The target was parathion hydrolase from Actinomycetes: MTKVNTVLGTIPAEELEIVAVHEHIGYGMPGSELDSKWWKTPEQAYEETVPKLRKFREYGGGTLVDATGICNGRDVDYYKSLSRKTGVHIVACTGFVGGDTALPHFSRATVDYLAKVFIHEITVGIGNTGAKAA

The starting design was a 71-residue minibinder: MRLHDFFDRKGNLWTIWFDDDGRVRALLRLASDPDGRPSEVDRSLIKAEIDDKEGTILFDVLGQPFFHIFF

The two are predicted to dock like this:
């Protein structure tokens, strides 16, 4: 039985339904959250996103893969709240969108250390969220 | 050019995009032939509705809608 790690836990692959495999729920370049013209509060983002996910669900969408990874606005606790609210399964990814978007902590790290970060996120979890990356 | 990739309920992979003229195009790879060559779907069978305000796209291919949330 093939299983998939979602932000709310592991589910059988048969429950995925239609899968949107390349989405970015809260994407931003590092630092964009400091630009008041660009930044949205978590509450504003939630209120704008819930209806979109409900519409996705209405048209048969079952699962959304957030391909953002580290440094570009991935927020697993926020994804959990969206998933609970809408019934859409959300899968978080590890990795980086691009080399120039990695913050100094990561861009100065060795390849071996970065591999350990990715393996940890897949096998143990993302931060303190209890959710594994896929 | 941004590619919009979806798996349908049968596990077929759809890749959908807008060409340089702004027309929608799609490739289909059947789940039964996962190493196979994707085939282009006749564009007369594809409808796309863009909601610029919401930043969403609805694709309808052969009566099967795919909803893309963020484009």
């Amino acid at each position: 039985m093939t299983k998939v790690n979602t932000v709310l836990g592991t589910i059988p692959a048969e429950e995925l339904e239609i899968v949107a495999v390349h989405e970015h729920i809260g994407y931003g370049m590092p630092g964009s959250e400091l630009d008041s013209k660009w930044w949205k509060t978590p509450e504003q983002a939630y209120e704008e996103t819930v209806p979109k996910l409900r519409k996705f669900r209405e048209y048969g969408g079952g699962t959304l893969v957030d391909a953002t990874g580290i440094c570009n606005g991935r927020d697993v606790d926020y994804y959990k709240s969206l998933s609970r609210k809408t019934g859409v399964h959300i899968v978080a990814c590890t990795g980086f969108v691009g080399g120039d978007t990695a913050l100094p902590h990561f861009s100065r790290a060795t390849v071996d250390y970065l591999a350990k970060v990715f393996i940890h996120e897949i096998t143990v979890g993302i931060g303190n969220t209890g959710a594994k990356a896929a | 050019m941004r590619l919009h990739d979806f798996f349908d309920r049968k596990g077929n992979l759809w890749t959908i995009w807008f060409d340089d003229d702004g027309r929608v195009r799609a490739l289909l790879r059947l789940a039964s032939d996962p190493d196979g060559r994707p085939s282009e779907v006749d564009r007369s069978l594809i409808k796309a509705e863009i909601d610029d305000k919401e930043g969403t796209i609805l694709f309808d291919v052969l009566g099967q809608p795919f909803f893309h949330i963020f484009f």

The site combined a stretch of target strand (I18 to A20), the loop residues on either side (E17, V21, E23 to I25), and a helical face bearing T49, K52, L53, K55, F56 and Y59, with G60 and L64 nearby. The binder's first strand paired with the target backbone through D5 and F7, while its last two strands met the helix. All the structures and binding effects described here were computed, and none was measured.

## Design 1: L58P

L58P was predicted to weaken binding. In the parent (the best design so far), L58 sat in the binder's fifth strand against target Y59, but the variant could not be placed reliably on the target. Proline lacks a backbone NH and fits poorly inside most strands, so it may have disturbed the sheet as well as the contact.

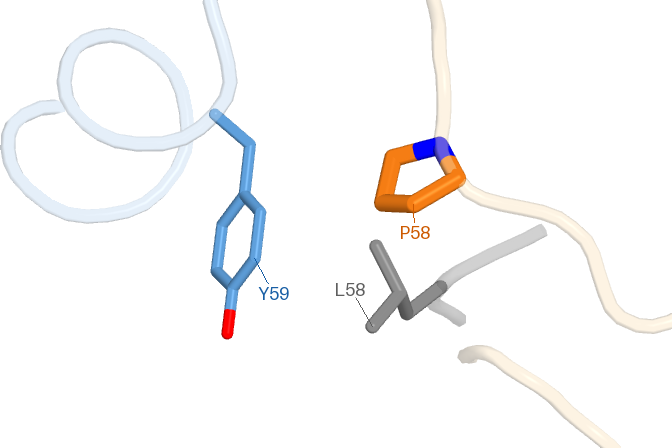
L58P near target Y59, overlaid on the parent's pose, with the old side chain gray, the new one orange and target residues blue. Here and below, any dashes link polar atoms that lie close in one sampled model; the text counts only contacts that most of the models share.

## Design 2: R9F

With R9F, predicted affinity fell. The binder's loop arginine had lain against target E17 and formed a salt bridge with it. Phenylalanine cannot pair with a carboxylate in that way, which probably explains why no convincing complex emerged.

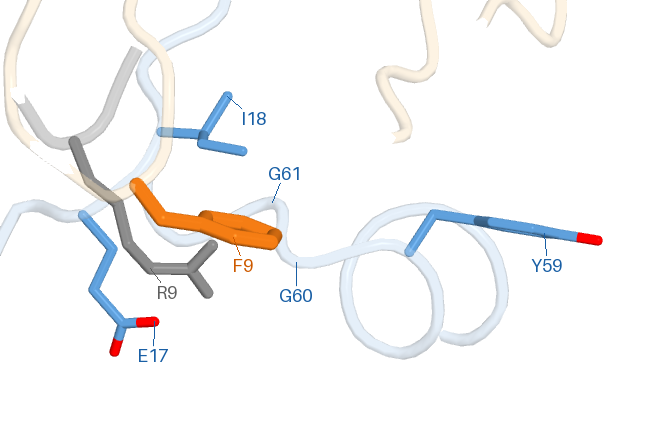
R9F overlaid on the parent's pose, with target E17, I18 and Y59 to G61.

## Design 3: F6I and P65S

F6I with P65S was expected to give a weaker binder. Binder F6 had only grazed target V19 to V21, while P65 rested on Y59. The variant's pose was uncertain, and either the lost aromatic ring or the small, polar serine could have been responsible.

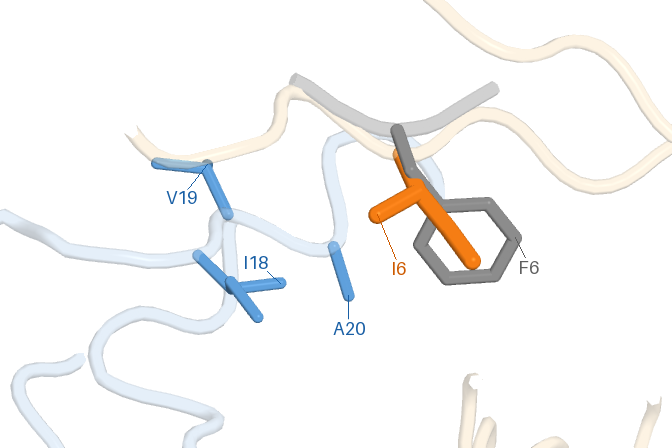
F6I beside target I18, V19 and A20.

## Design 4: I69P and F70Y

Together, I69P and F70Y were predicted to be neutral. Binder I69 had touched target K52 and F56, and proline kept only F56. In exchange, the backbone of Y70 hydrogen-bonded to K52, H68 leaned on target E23, and F71 reached target T49. The gains and the loss may have cancelled, and the parent stayed.

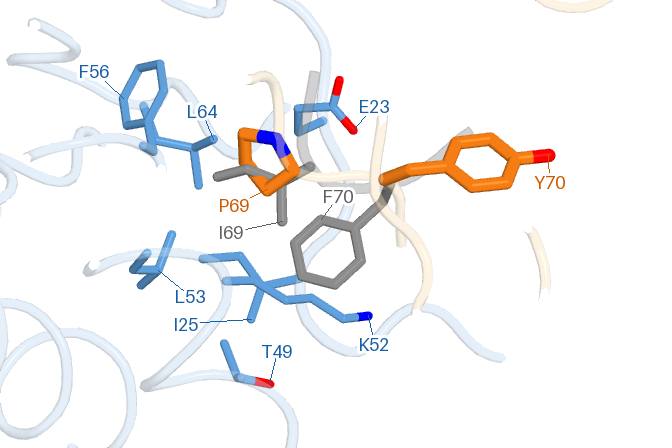
I69P and F70Y among target E23, I25, T49, K52, L53, F56 and L64.

## Design 5: Q64N and F67M

The pairing of Q64N and F67M was predicted to be deleterious. Binder Q64 had no lasting target contact, whereas F67, in the sixth strand, lay across K55, F56 and Y59 of the target helix. That makes the flexible methionine the likelier reason the pose became unreliable, though it was not tested alone.

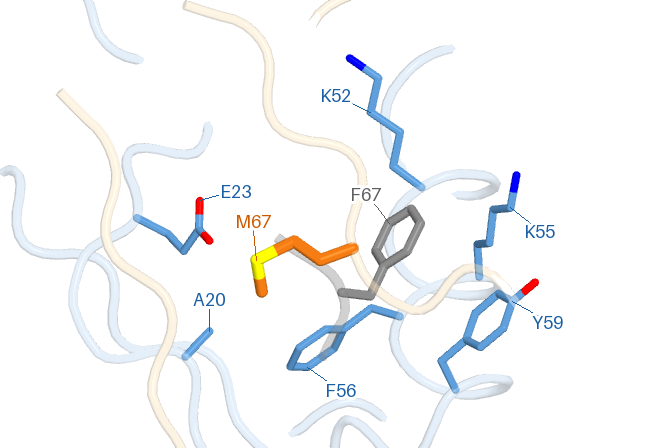
F67M overlaid on the parent's pose, with target residues including K55, F56 and Y59.

## Design 6: F67W

F67W lowered predicted affinity. Tryptophan kept the position aromatic, yet the fit against target K55, F56 and Y59 gave way to an uncertain pose. Its double ring may have been too large for the space.

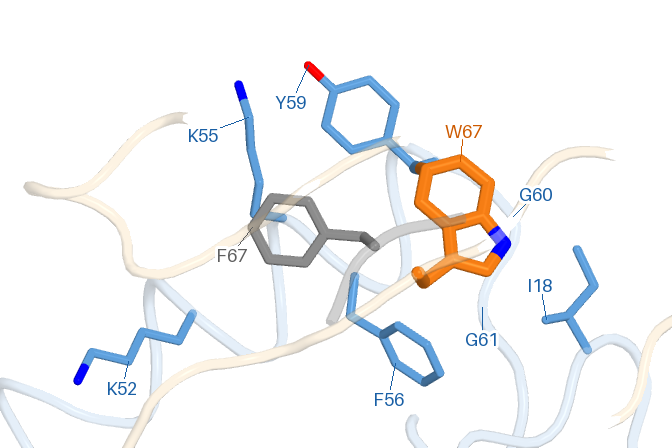
F67W with target residues including K52, K55, F56 and Y59.

## Design 7: S39D and F67L

The design carrying S39D and F67L was predicted to bind more tightly, and it became the parent. Binder position 39 made no consistent target contact before or after. L67 kept target K55 and Y59 but let go of F56.

Nearby, binder H68 lost its hydrogen bond to target E23, while the backbones of F70 and F71 bonded to K52 and E23, respectively, and F71 met T49. A smaller residue at 67 may have let the binder's tail settle, although a contribution from S39D cannot be excluded.

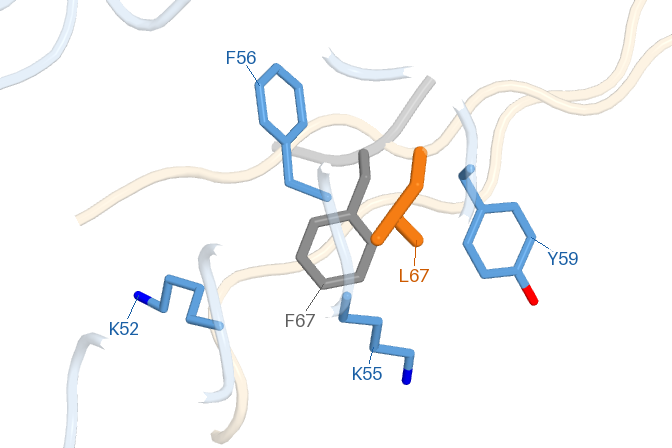
F67L beside target K52, K55, F56 and Y59.

## Design 8: D5F

D5F was expected to make a weaker binder. In this parent, D5 of the binder's first strand only brushed target V19 to V21, and phenylalanine left the model without a trustworthy pose. A bulky ring may have interfered with strand pairing, but such faint contacts do not settle the cause.

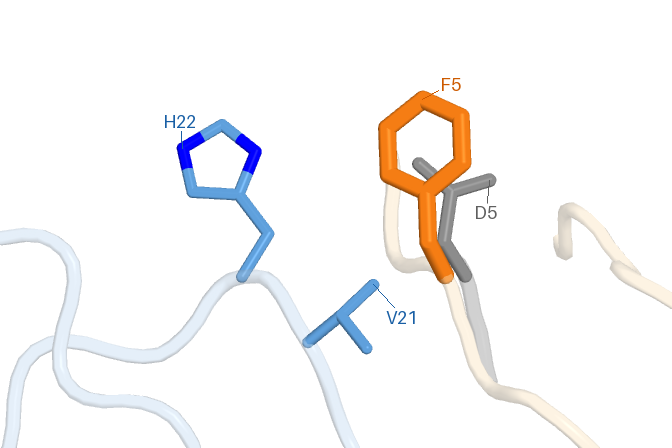
D5F next to target V21 and H22.

## Design 9: D5E

Predicted affinity was essentially unchanged by D5E. Glutamate formed a backbone-to-backbone hydrogen bond with target V21, as the starting aspartate had, and binder L67 picked up target F56. The position seemed to accept either acidic side chain, and the parent kept D5.

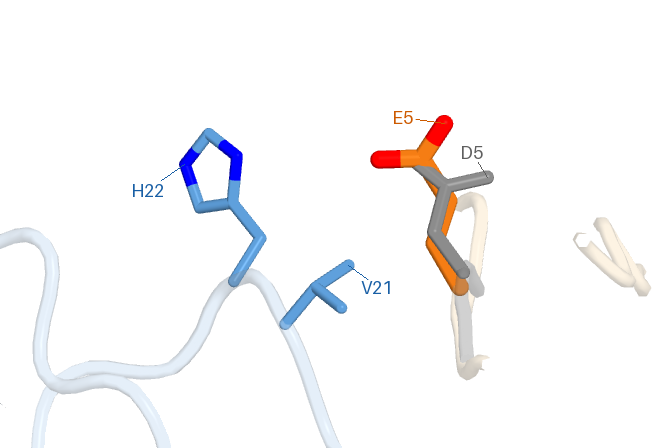
D5E next to target V21 and H22.

## Design 10: L67P

L67P was predicted to be beneficial and was carried forward. Proline traded target K55 for F56 while holding Y59. Binder D5 and F6 closed in on target V21 and A20, and H68 regained its hydrogen bond to E23. Meanwhile, H68 left A20, and F71 lost its backbone bond to E23 and its contact with K52. The compact, nonpolar ring probably suited the aromatic patch on the helix, though the changes extended well beyond it.

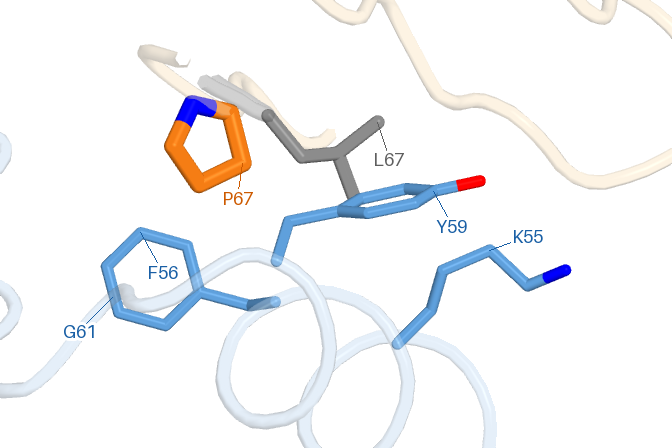
L67P with target K55, F56, Y59 and G61.

## Design 11: F71L

Predicted affinity fell sharply with F71L. The binder's terminal phenylalanine had nestled among target E23, H24, I25, T49, L53 and L64, and with leucine no dependable pose remained. Leucine is also hydrophobic, so this pocket apparently called for the size or flat shape of the ring.

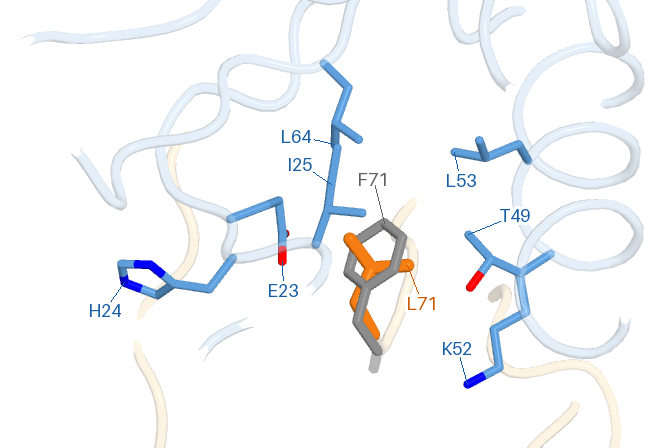
F71L amid target E23, H24, I25, T49, K52, L53 and L64.

## Design 12: R9H and L58D

R9H with L58D was predicted to bind far more weakly. Binder R9 had touched target E17 and I18, with a salt bridge to E17 and a hydrogen bond to the G60 backbone. Histidine is shorter and mostly uncharged, while aspartate put a charge where binder L58 had covered target Y59. Either could have cost the variant its well-defined pose.

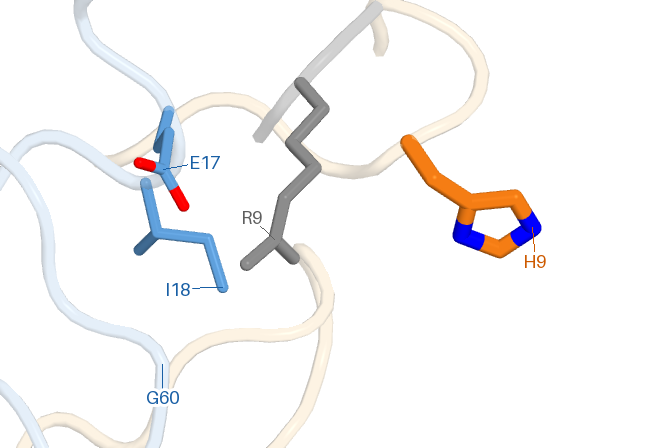
R9H overlaid on the parent's pose, with target E17, I18 and G60.

## Design 13: F7Y and D8T

Combining F7Y and D8T was expected to yield a much weaker binder. Binder F7 had paired with the backbone of target V19 and laid its ring on V19 and V21, while D8 only skimmed E17 and I18. The variant could not be positioned reliably. A hydroxyl may have been unwelcome among the valines, but D8T could also have mattered.

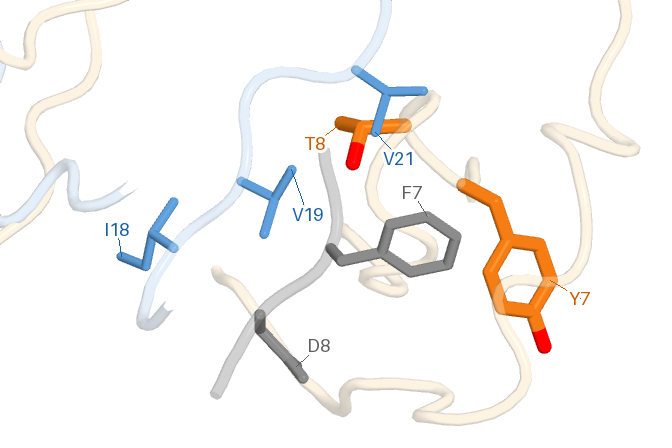
F7Y and D8T overlaid on the parent's pose, with target I18, V19 and V21.

## Design 14: D60T

D60T raised predicted affinity, making this design the parent. Neither residue at this position in the binder's fifth strand made sustained contact with the target, so the contacts do not explain the gain. Threonine favors strands more than aspartate does and may have steadied the sheet.

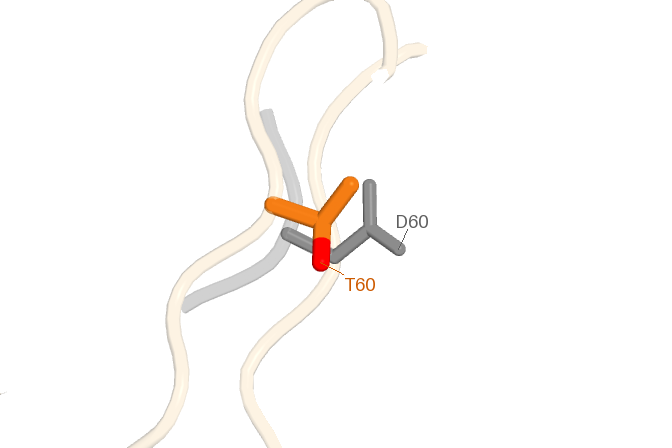
D60T, with no target residue near enough to be drawn.

## Design 15: D8E and L58A

D8E and L58A together were predicted to be strongly deleterious, and the pose became doubtful. Binder D8 had been only at the fringe of target E17 and I18, and glutamate preserved its charge. Alanine removed most of the side chain that met target Y59, making L58A the more plausible cause, though the two effects were not separated.

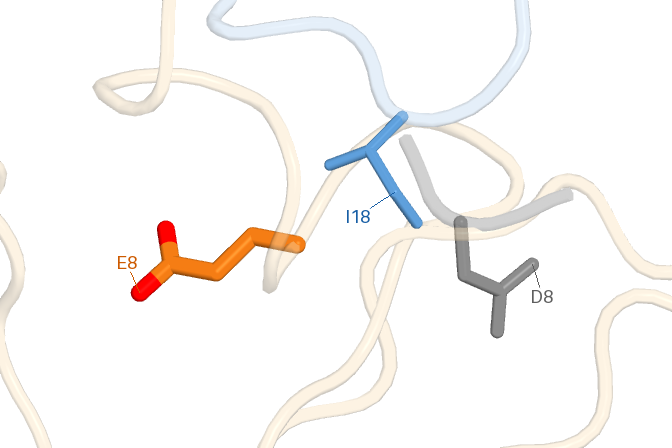
D8E overlaid on the parent's pose, beside target I18.

## Design 16: P65K and P67L

P65K with P67L was expected to produce a stronger binder, and both were kept. Binder P65 had lain only lightly against target I18 and Y59, whereas lysine rested on Y59, probably through its hydrocarbon stem. L67 held target F56 and Y59 and exchanged G61 for K55. Binder H68 lost its bond to target E23, and F71 left H24.

Proline had outperformed leucine at 67 in design 10, so the preference apparently depended on context, perhaps on the residue at 65.

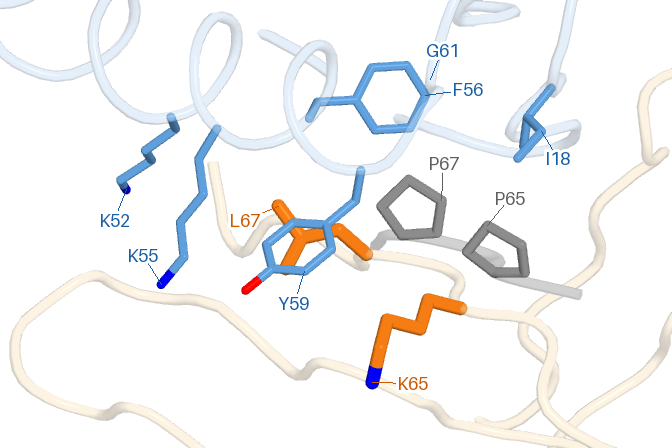
P65K and P67L with target I18, K52, K55, F56, Y59 and G61.

## The final design

Design 16 was the best overall, carrying S39D, D60T, P65K and F67L. It was predicted to bind far more tightly than the start, with a confidently modelled interface.

Its sequence was: MRLHDFFDRKGNLWTIWFDDDGRVRALLRLASDPDGRPDEVDRSLIKAEIDDKEGTILFTVLGQKFLHIFF

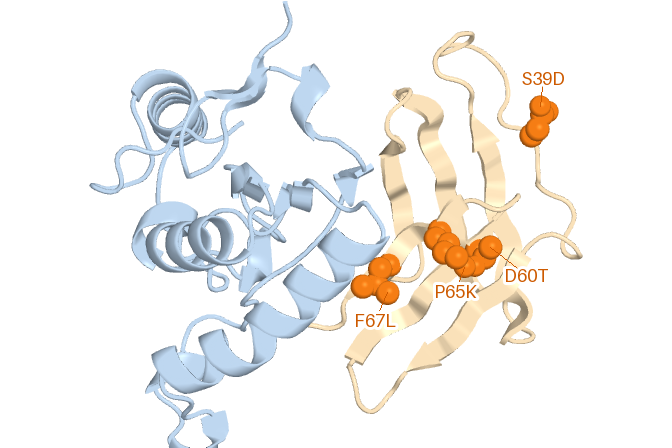
The final complex, with the target pale blue, the binder pale orange and side chains that differ from the start as orange spheres.

## What the target wants

Along the target strand, the predictions favored backbone pairing from binder positions 5 and 7 to V21 and V19, with an acidic residue at 5 and phenylalanine retained at 7. Binder F6 and F66 added contact with target A20 and I18, and arginine at 9 supplied the salt bridge to E17.

On the target helix, they favored nonpolar surface against F56 and Y59: leucine at binder position 58, leucine or proline at 67, and, in the final design, I69 and the stem of K65. Binder D51 and T56 met the charged tip of target K55, and the F70 backbone bonded to K52. Phenylalanine at 71 filled the pocket around target I25, T49, L53 and L64, while threonine was preferred at binder position 60, away from the interface.

The predictions argued against large aromatics at binder positions 5 and 9, tryptophan at 67, proline at 58 and leucine at 71. Other substitutions at 6 to 9 and at 58 also deserve caution, though they were only tested in pairs.